A nanobody against Pseudomonas valyl-tRNA synthetase

Target, Pseudomonas valyl-tRNA synthetase (possibly only part of the protein): MRKTWIALMPLVIAGVAHSAQAKELATQDQYMCSWGAGTAARAQELKLSGVSLYAARQKIQVYKFAKSWMRMMALGITEQTYDSPSRFKPTAVRQSFYEDCVRYKLARK

Starting nanobody: DVQLVESGGGLVQPGGSLRLSCAASESIFRNNVMAWYRQGPGEQRELVAVISTGGRSSYADSVKGRFTISRDNAKNMVYLLMSNLRPEDTAVYYCNRLMSVPWGQGTQVTVSS

Backbone model:
């Protein structure tokens, strides 16, 4: 069975129903953390599949983002993901990214 | 204590240039993608430019062709060269890792005729 086409995996809001209610994390911050986590997971999928960083960047460059900052962030997250030696599953990368993002957002007060 | 120190801001006429500097602690800078953000009066902080560890950069559409981000990995420094400045570039400019806290105090850039 070949892997599901990347276009068939829409952005999924990971389970944010955890206790913290993330300490009243604003809806926009939750969206950004979910989106960033999905981006990191997609980058990890590409990395583990043997896609070069160059090719991964090209896919991002031609992708139609809703907002310009999303392309900038996606390129940054992808390069950071490729720089890591981690071979964790994409689902683990998604969860770790999301938790770190929430922690940073809540600590900024 | 982790520090980010932005500098190089000032008052400049439209069309002018400024070079912003950011001194970051090694723990913030080393092996991290770095970015410049800005926050105008009454506005939310926005991403302006991003630079990877290997020096690859990207820019917000509003500043493409006018701003250049660079980094000096030996000195833990990030720079933003701003050219052809416009009144709408007036803001406090901040550097940091992507999606990270805490923030430095920033450096004020004011473009006024």
């Amino acid at each position: 069975m070949r892997k599901t086409w990347i276009a068939l995996m829409p952005l999924v809001i990971a389970g944010v129903a955890h206790s913290a209610q993330a300490k009243e994390l604003a809806t926009q911050d939750q969206y950004m953390c979910s989106w960033g986590a999905g981006t990191a997971a997609r980058a990890q999928e590409l990395k583990l599949s043997g896609v070069s960083l160059y090719a991964a960047r090209q896919k991002i460059q031609v992708y139609k983002f809703a907002k310009s900052w999303m392309r900038m962030m996606a390129l940054g997250i992808t390069e950071q993901t490729y720089d890591s030696p981690s071979r964790f599953k994409p689902t683990a990368v998604r969860q770790s990214f999301y938790e770190d993002c929430v922690r940073y957002k809540l600590a900024r007060k | 204590d982790v520090q980010l120190v932005e500098s190089g801001g000032g008052l400049v006429q439209p069309g002018g240039s400024l070079r912003l500097s950011c001194a970051a602690s090694e723990s913030i800078f080393r092996n991290n993608v770095m970015a410049w953000y800005r926050q105008g009066p009454g506005e939310q902080r926005e991403l302006v430019a991003v630079i990877s560890t290997g020096g690859r950069s990207s820019y917000a559409d509003s500043v493409k062709g006018r701003f250049t981000i660079s980094r000096d990995n030996a000195k833990n420094m990030v720079y933003l060269l701003m050219s052809n400045l416009r009144p709408e570039d007036t803001a406090v400019y901040y550097c940091n890792r992507l999606m990270s806290v805490p923030w430095g105090q920033g450096t004020q850039v004011t473009v006024s005729s």

The site is largely helical. Target M72, M73, G76, F97, C101 and Y104 form a mostly nonpolar surface, met by binder L47, V50 and CDR3. Target E79, Q80 and D83 offer polar partners to CDR1 and CDR2. Numbering is sequential along each chain and follows no antibody scheme.

All structures and changes in binding described here are predicted, not measured. Each mutant makes its swaps in the incumbent, the best binder so far, and is compared with it.

The first mutant carries V33I in CDR1 and S58L in CDR2. Our model estimates that the pair greatly diminishes binding. In the incumbent, the backbone of V33 hydrogen-bonds to target Q80, while S58 only grazes target M72. The mutant cannot be placed reliably on the target, so contacts do not say which swap is responsible.

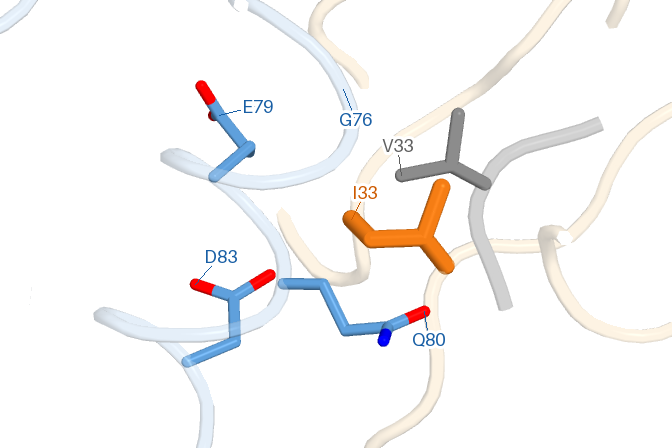
V33I near target G76, E79, Q80 and D83, with the old side chain gray, the new one orange and target residues blue. Throughout, dashed lines are the polar contacts of just the one model drawn; the text follows the consensus of the predictions, so the two can differ.

The binder bearing S52T and Y59E, both in CDR2, is predicted to engage the target less tightly than the incumbent does. T52 still rests against target E79 but loses the hydrogen bond that serine makes, and binder R56 stops touching target R57. Position 59 brushes target M72 either way, so the missing bond is a plausible cause.

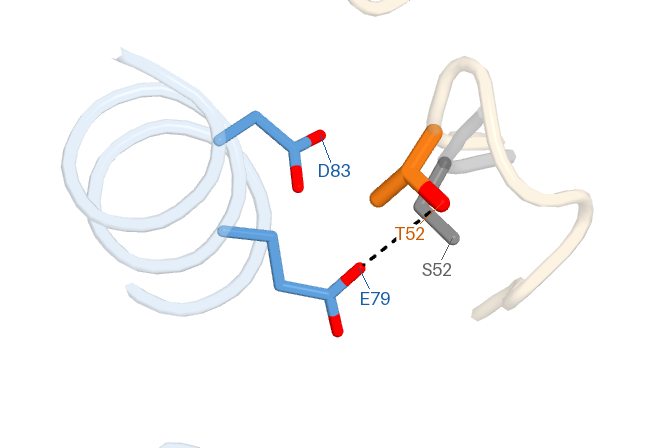
S52T beside target E79 and D83.

M99A, applied to CDR3, yields a tighter binder in the model. The methionine lies against target M73, F97 and C101, whereas alanine keeps only F97. The binder shifts, bringing its P102 onto target Y104. Trimming a long side chain may let the loop settle better, even at the cost of local contact. This mutant becomes the incumbent.

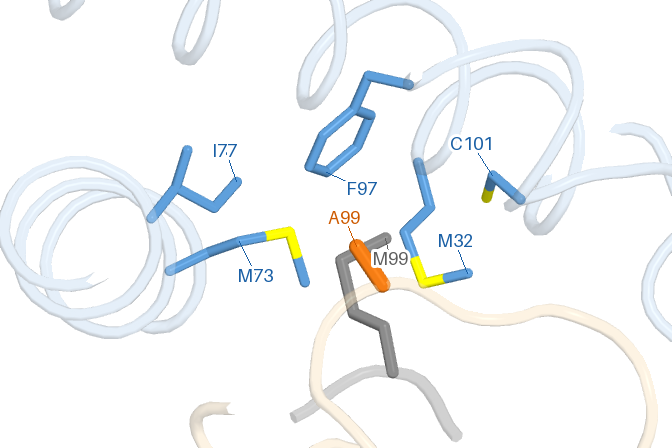
M99A among target M32, M73, I77, F97 and C101.

S100V and V101I in CDR3 are expected to render the binder far less potent at binding than the incumbent. Binder V101 contacts target D29, C101 and V102 and shares a main-chain hydrogen bond with C101, while isoleucine merely skims D29. Binder P102 also leaves target Y104. Position 100 is marginal before and after, though added bulk at either position could displace the loop.

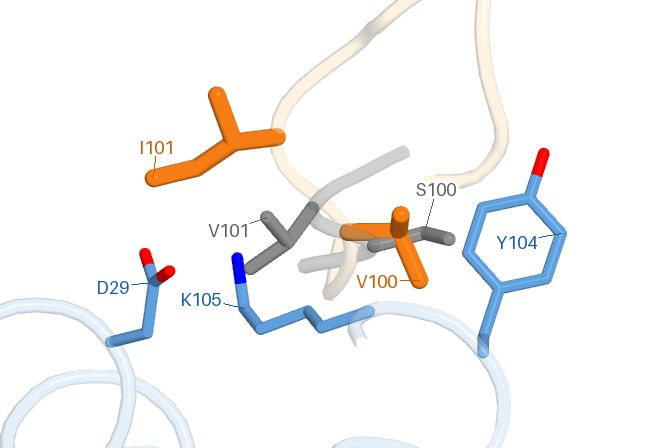
S100V and V101I near target D29, Y104 and K105, with the old binder laid onto the new pose.

Our model estimates that S58L in CDR2 with L98Q in CDR3 sharply reduces binding. No dependable pose emerges. In the incumbent, S58 hardly reaches the target, but L98 covers target M73 and G76. A polar amide may suit that nonpolar patch poorly, although S58L could also contribute.

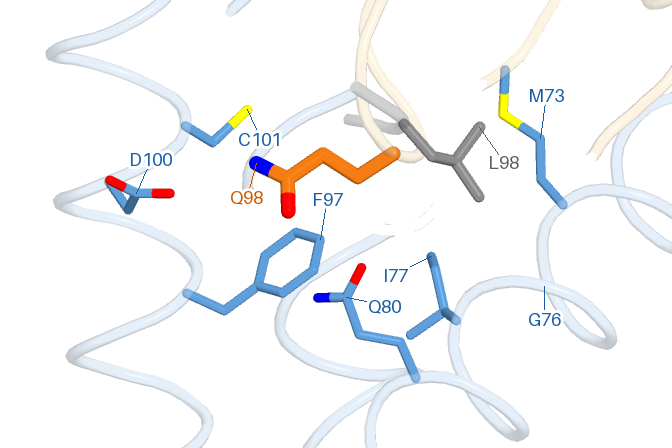
L98Q with target M73, G76, I77 and F97 nearby.

The binder bearing V101P in CDR3 is modelled as engaging the target less tightly than the incumbent. Proline touches target C101 and Y104 but gives up target D29 and V102. It also lacks a backbone NH, and the main-chain hydrogen bond to target C101 disappears, which may account for part of the loss.

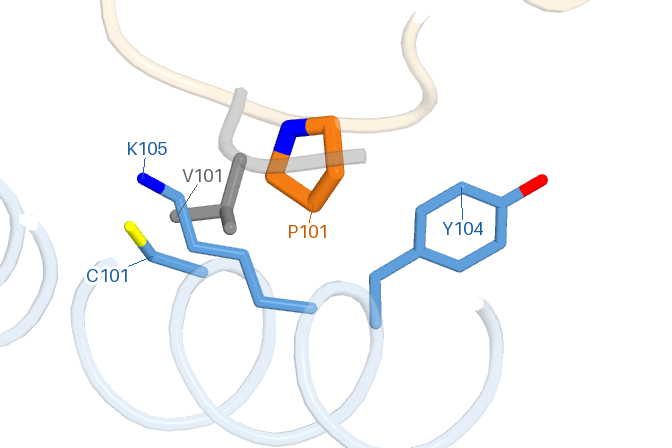
V101P near target C101, Y104 and K105, with the old binder laid onto the new pose.

V33I and Y59V, applied to CDR1 and CDR2, yield a much looser binder by prediction, with no trustworthy pose. In the incumbent, Y59 scarcely meets target M72, while V33 sits on target G76 and bonds through its backbone to target Q80. Suspicion falls on V33I, which the first mutant shares, but neither pair isolates it.

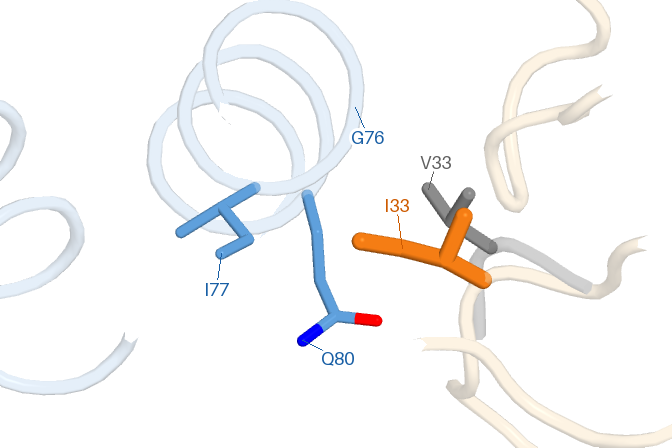
V33I facing target G76, I77 and Q80.

S52R in CDR2 and N96Y in CDR3 are computed to make the binder much less potent at binding. R52 replaces the hydrogen bond to target E79 with a salt bridge, and Y96 reaches target Y104 where asparagine has no stable partner. However, the pose moves, binder R56 loses its own bridge to E79, and binder R45 approaches the likewise positive target K105. The new contacts apparently do not repay what they disturb.

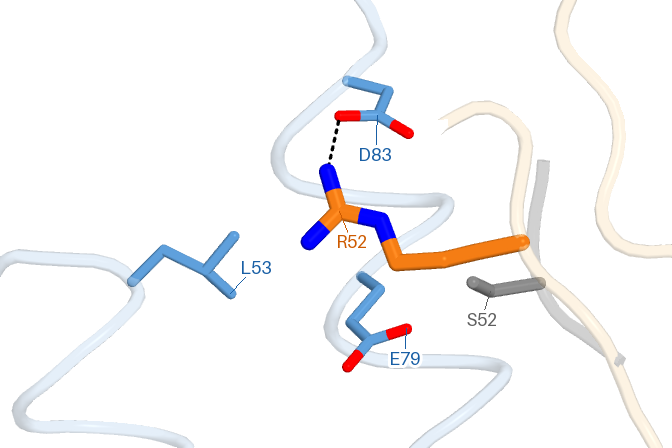
S52R beside target L53, E79 and D83.

Our model estimates that Y59D in CDR2 leaves binding about the same. Both side chains only graze target M72, and a new contact between binder V2 and target A107 brings no clear benefit. The swap is not kept. Tolerance of an acid here suggests that S52T is the costlier half of the earlier pair with Y59E.

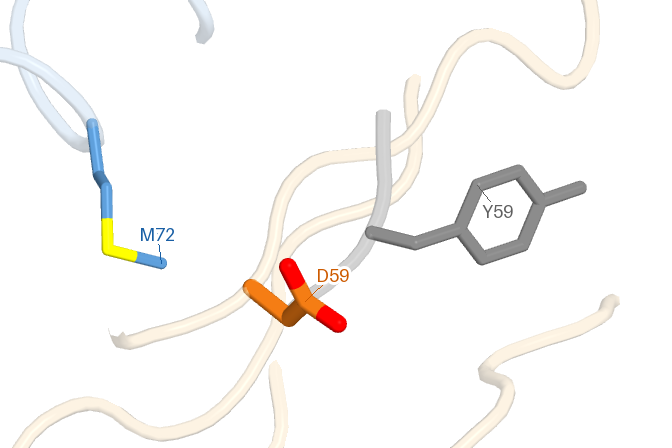
Y59D next to target M72.

The binder bearing V33I as its only new swap is predicted to engage the target far less tightly than the incumbent. Again the model finds no convincing placement, so this swap suffices for a large loss. Valine lies directly on target G76, and since glycine has no side chain, the helix backbone is close by. There is probably no room for isoleucine's extra carbon.

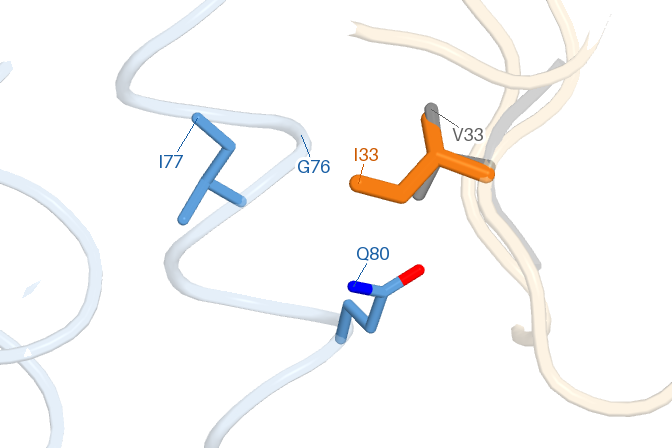
V33I alongside target G76, I77 and Q80.

N96D and A99P, applied together to CDR3, yield a tighter binder in the model. Where asparagine has no lasting contact, D96 forms a salt bridge with target R108 and both touches and hydrogen-bonds to target Y104. P99 keeps alanine's contact with target F97 and adds M32 and C101, and its ring may stiffen the loop.

As the pose shifts, binder V2 meets target Y104 and R108, and binder R97 also meets Y104. In exchange, binder R56 loses its bridge to target E79, binder L98 leaves target G76, and binder P102 leaves Y104. The gain cannot be assigned to either swap alone, and both pass into the new incumbent.

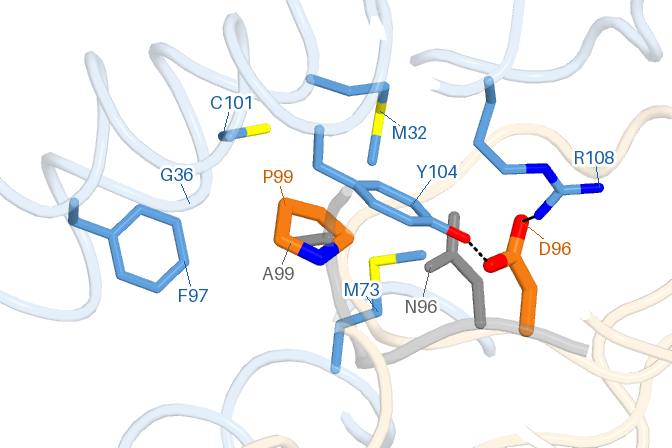
N96D and A99P among target M32, F97, C101, Y104 and R108.

D96L is expected to render the binder far less potent at binding than this incumbent. Leucine is close to aspartate in size but can neither bridge to target R108 nor hydrogen-bond to target Y104, which it only brushes. The binder moves, its S58 gaining target M72 and its P99 losing target M32. The carboxylate appears to anchor this end of the interface.

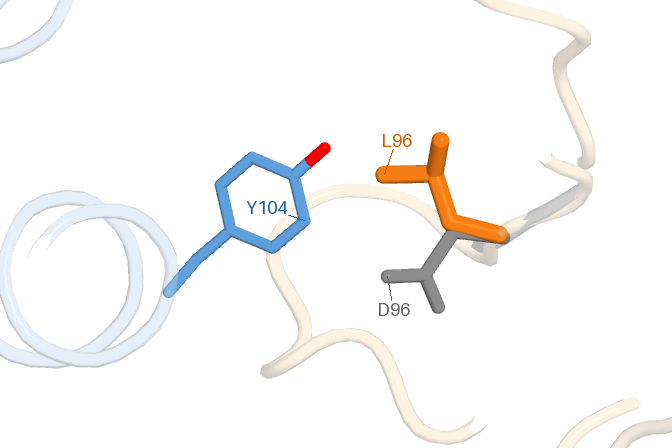
D96L near target Y104, with the old binder laid onto the new pose.

Our model estimates that R97W and L98D in CDR3 greatly weaken binding. W97 spreads over target M32, M73, C101 and Y104 but forfeits arginine's salt bridge to target D100. D98 leaves target M73 and pairs with target K105, close to the negative target D29. In the shifted pose, binder P99 trades target F97 and C101 for W69. Charge repulsion and a displaced loop probably outweigh the added contact.

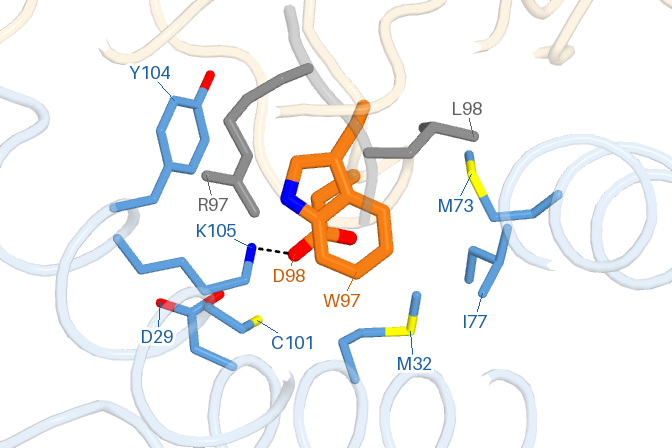
R97W and L98D among target D29, M32, M73, C101, Y104 and K105.

The binder bearing S52Q in CDR2 and V101P in CDR3 is predicted to hold the target less tightly than the incumbent. Q52 touches target E79 without serine's hydrogen bond, while position 101 is now peripheral as either residue. Binder R56 exchanges close packing with E79 for a salt bridge, binder L98 regains target G76, and binder P99 loses target M32. These mixed changes single out no cause.

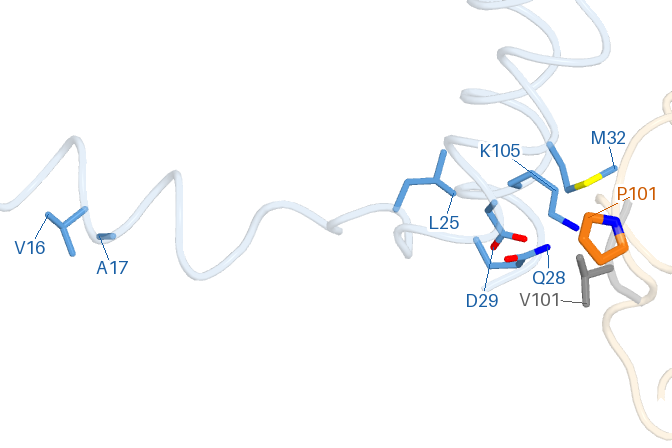
V101P near target Q28, D29, M32 and K105.

D96I and V101K, applied to CDR3, yield a much looser binder by prediction, and its pose is uncertain. Isoleucine cannot reproduce the polar bonds from binder D96 to target Y104 and R108, which fits the D96L result. V101 only skims target D29, M32 and K105, and the effect of lysine there is unresolved.

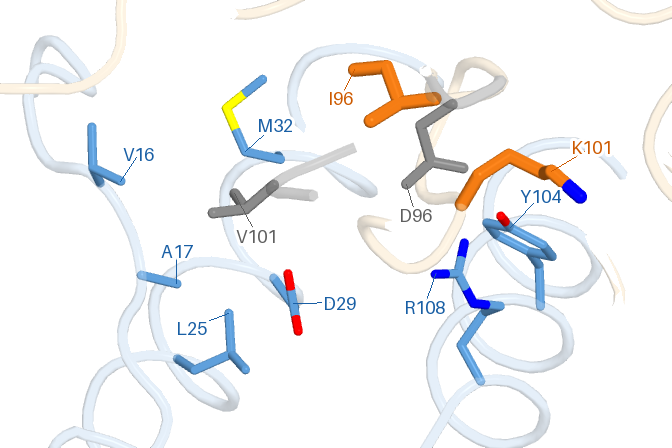
D96I and V101K near target D29, M32, Y104 and R108, with the mutant laid onto the earlier design's pose.

V33S in CDR1 and T53A in CDR2 are computed to make the binder more potent at binding. S33 stays on target G76, keeps the backbone bond to target Q80 and adds a hydrogen bond to the G76 backbone. A53 gives up threonine's bond to target D83. Elsewhere, binder N32 bonds to Q80 and binder L98 settles onto target G76 and I77. A small polar residue at 33 plausibly fits the helix more closely, although neither swap is tested alone. Both are carried forward.

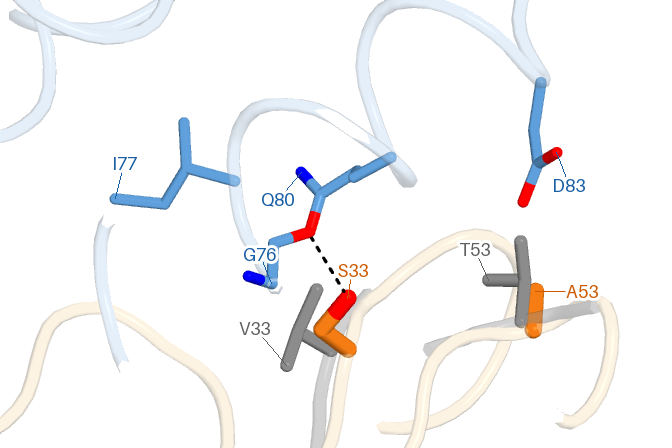
V33S and T53A beside target G76, I77, Q80 and D83.

Our model estimates that D96I on its own greatly diminishes binding, so the incumbent stands. Aspartate's bonds to target Y104 and R108 vanish, and isoleucine finds no stable partner. Binder V2 comes off target A107 and R108, and binder N32 loses target Q80. New contacts from binder R45 and V101 to target D29 evidently do not compensate.

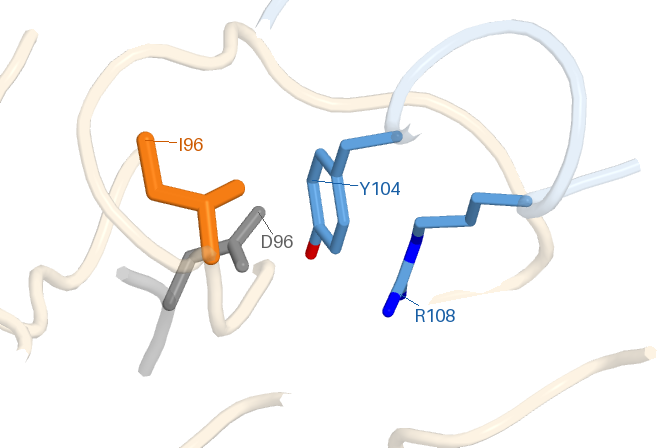
D96I next to target Y104 and R108.

The best design carries V33S, T53A, N96D and M99P (reached through M99A), and is predicted to bind far better than the starting nanobody.

Final nanobody: DVQLVESGGGLVQPGGSLRLSCAASESIFRNNSMAWYRQGPGEQRELVAVISAGGRSSYADSVKGRFTISRDNAKNMVYLLMSNLRPEDTAVYYCDRLPSVPWGQGTQVTVSS

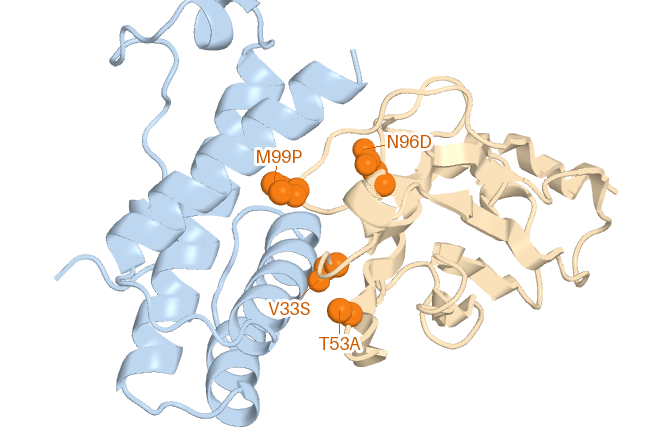
The final complex, with the target pale blue, the binder pale orange and the side chains that differ from the start as orange spheres.

The predictions favor a binder that holds the target's nonpolar surface between polar anchors. At one end, binder position 96 wants aspartate for target Y104 and R108, and either leucine or isoleucine there is very costly. Binder V2 and W103 add contacts around target R108, and binder R97 pairs with target D100. At the other end, the favored design has serine at 33 against target G76 and Q80, a spot where isoleucine should be avoided. It also keeps S52 for its hydrogen bond to target E79. Every larger replacement there loses that bond and fares worse, though always alongside another swap.

In between, the favored binder keeps hydrophobic L47, V50 and L98 over the patch around target M72 and M73, with a compact residue at 99 against target F97 in place of methionine. Binder position 59 tolerates aspartate, and the bond from T53 can be spared, at least alongside V33S. Added bulk in CDR3 and polar residues at 98 appear only in paired mutants with much weaker predicted binding, so both call for caution. A new salt bridge or aromatic contact is no assurance of a gain when it unseats the rest of the interface.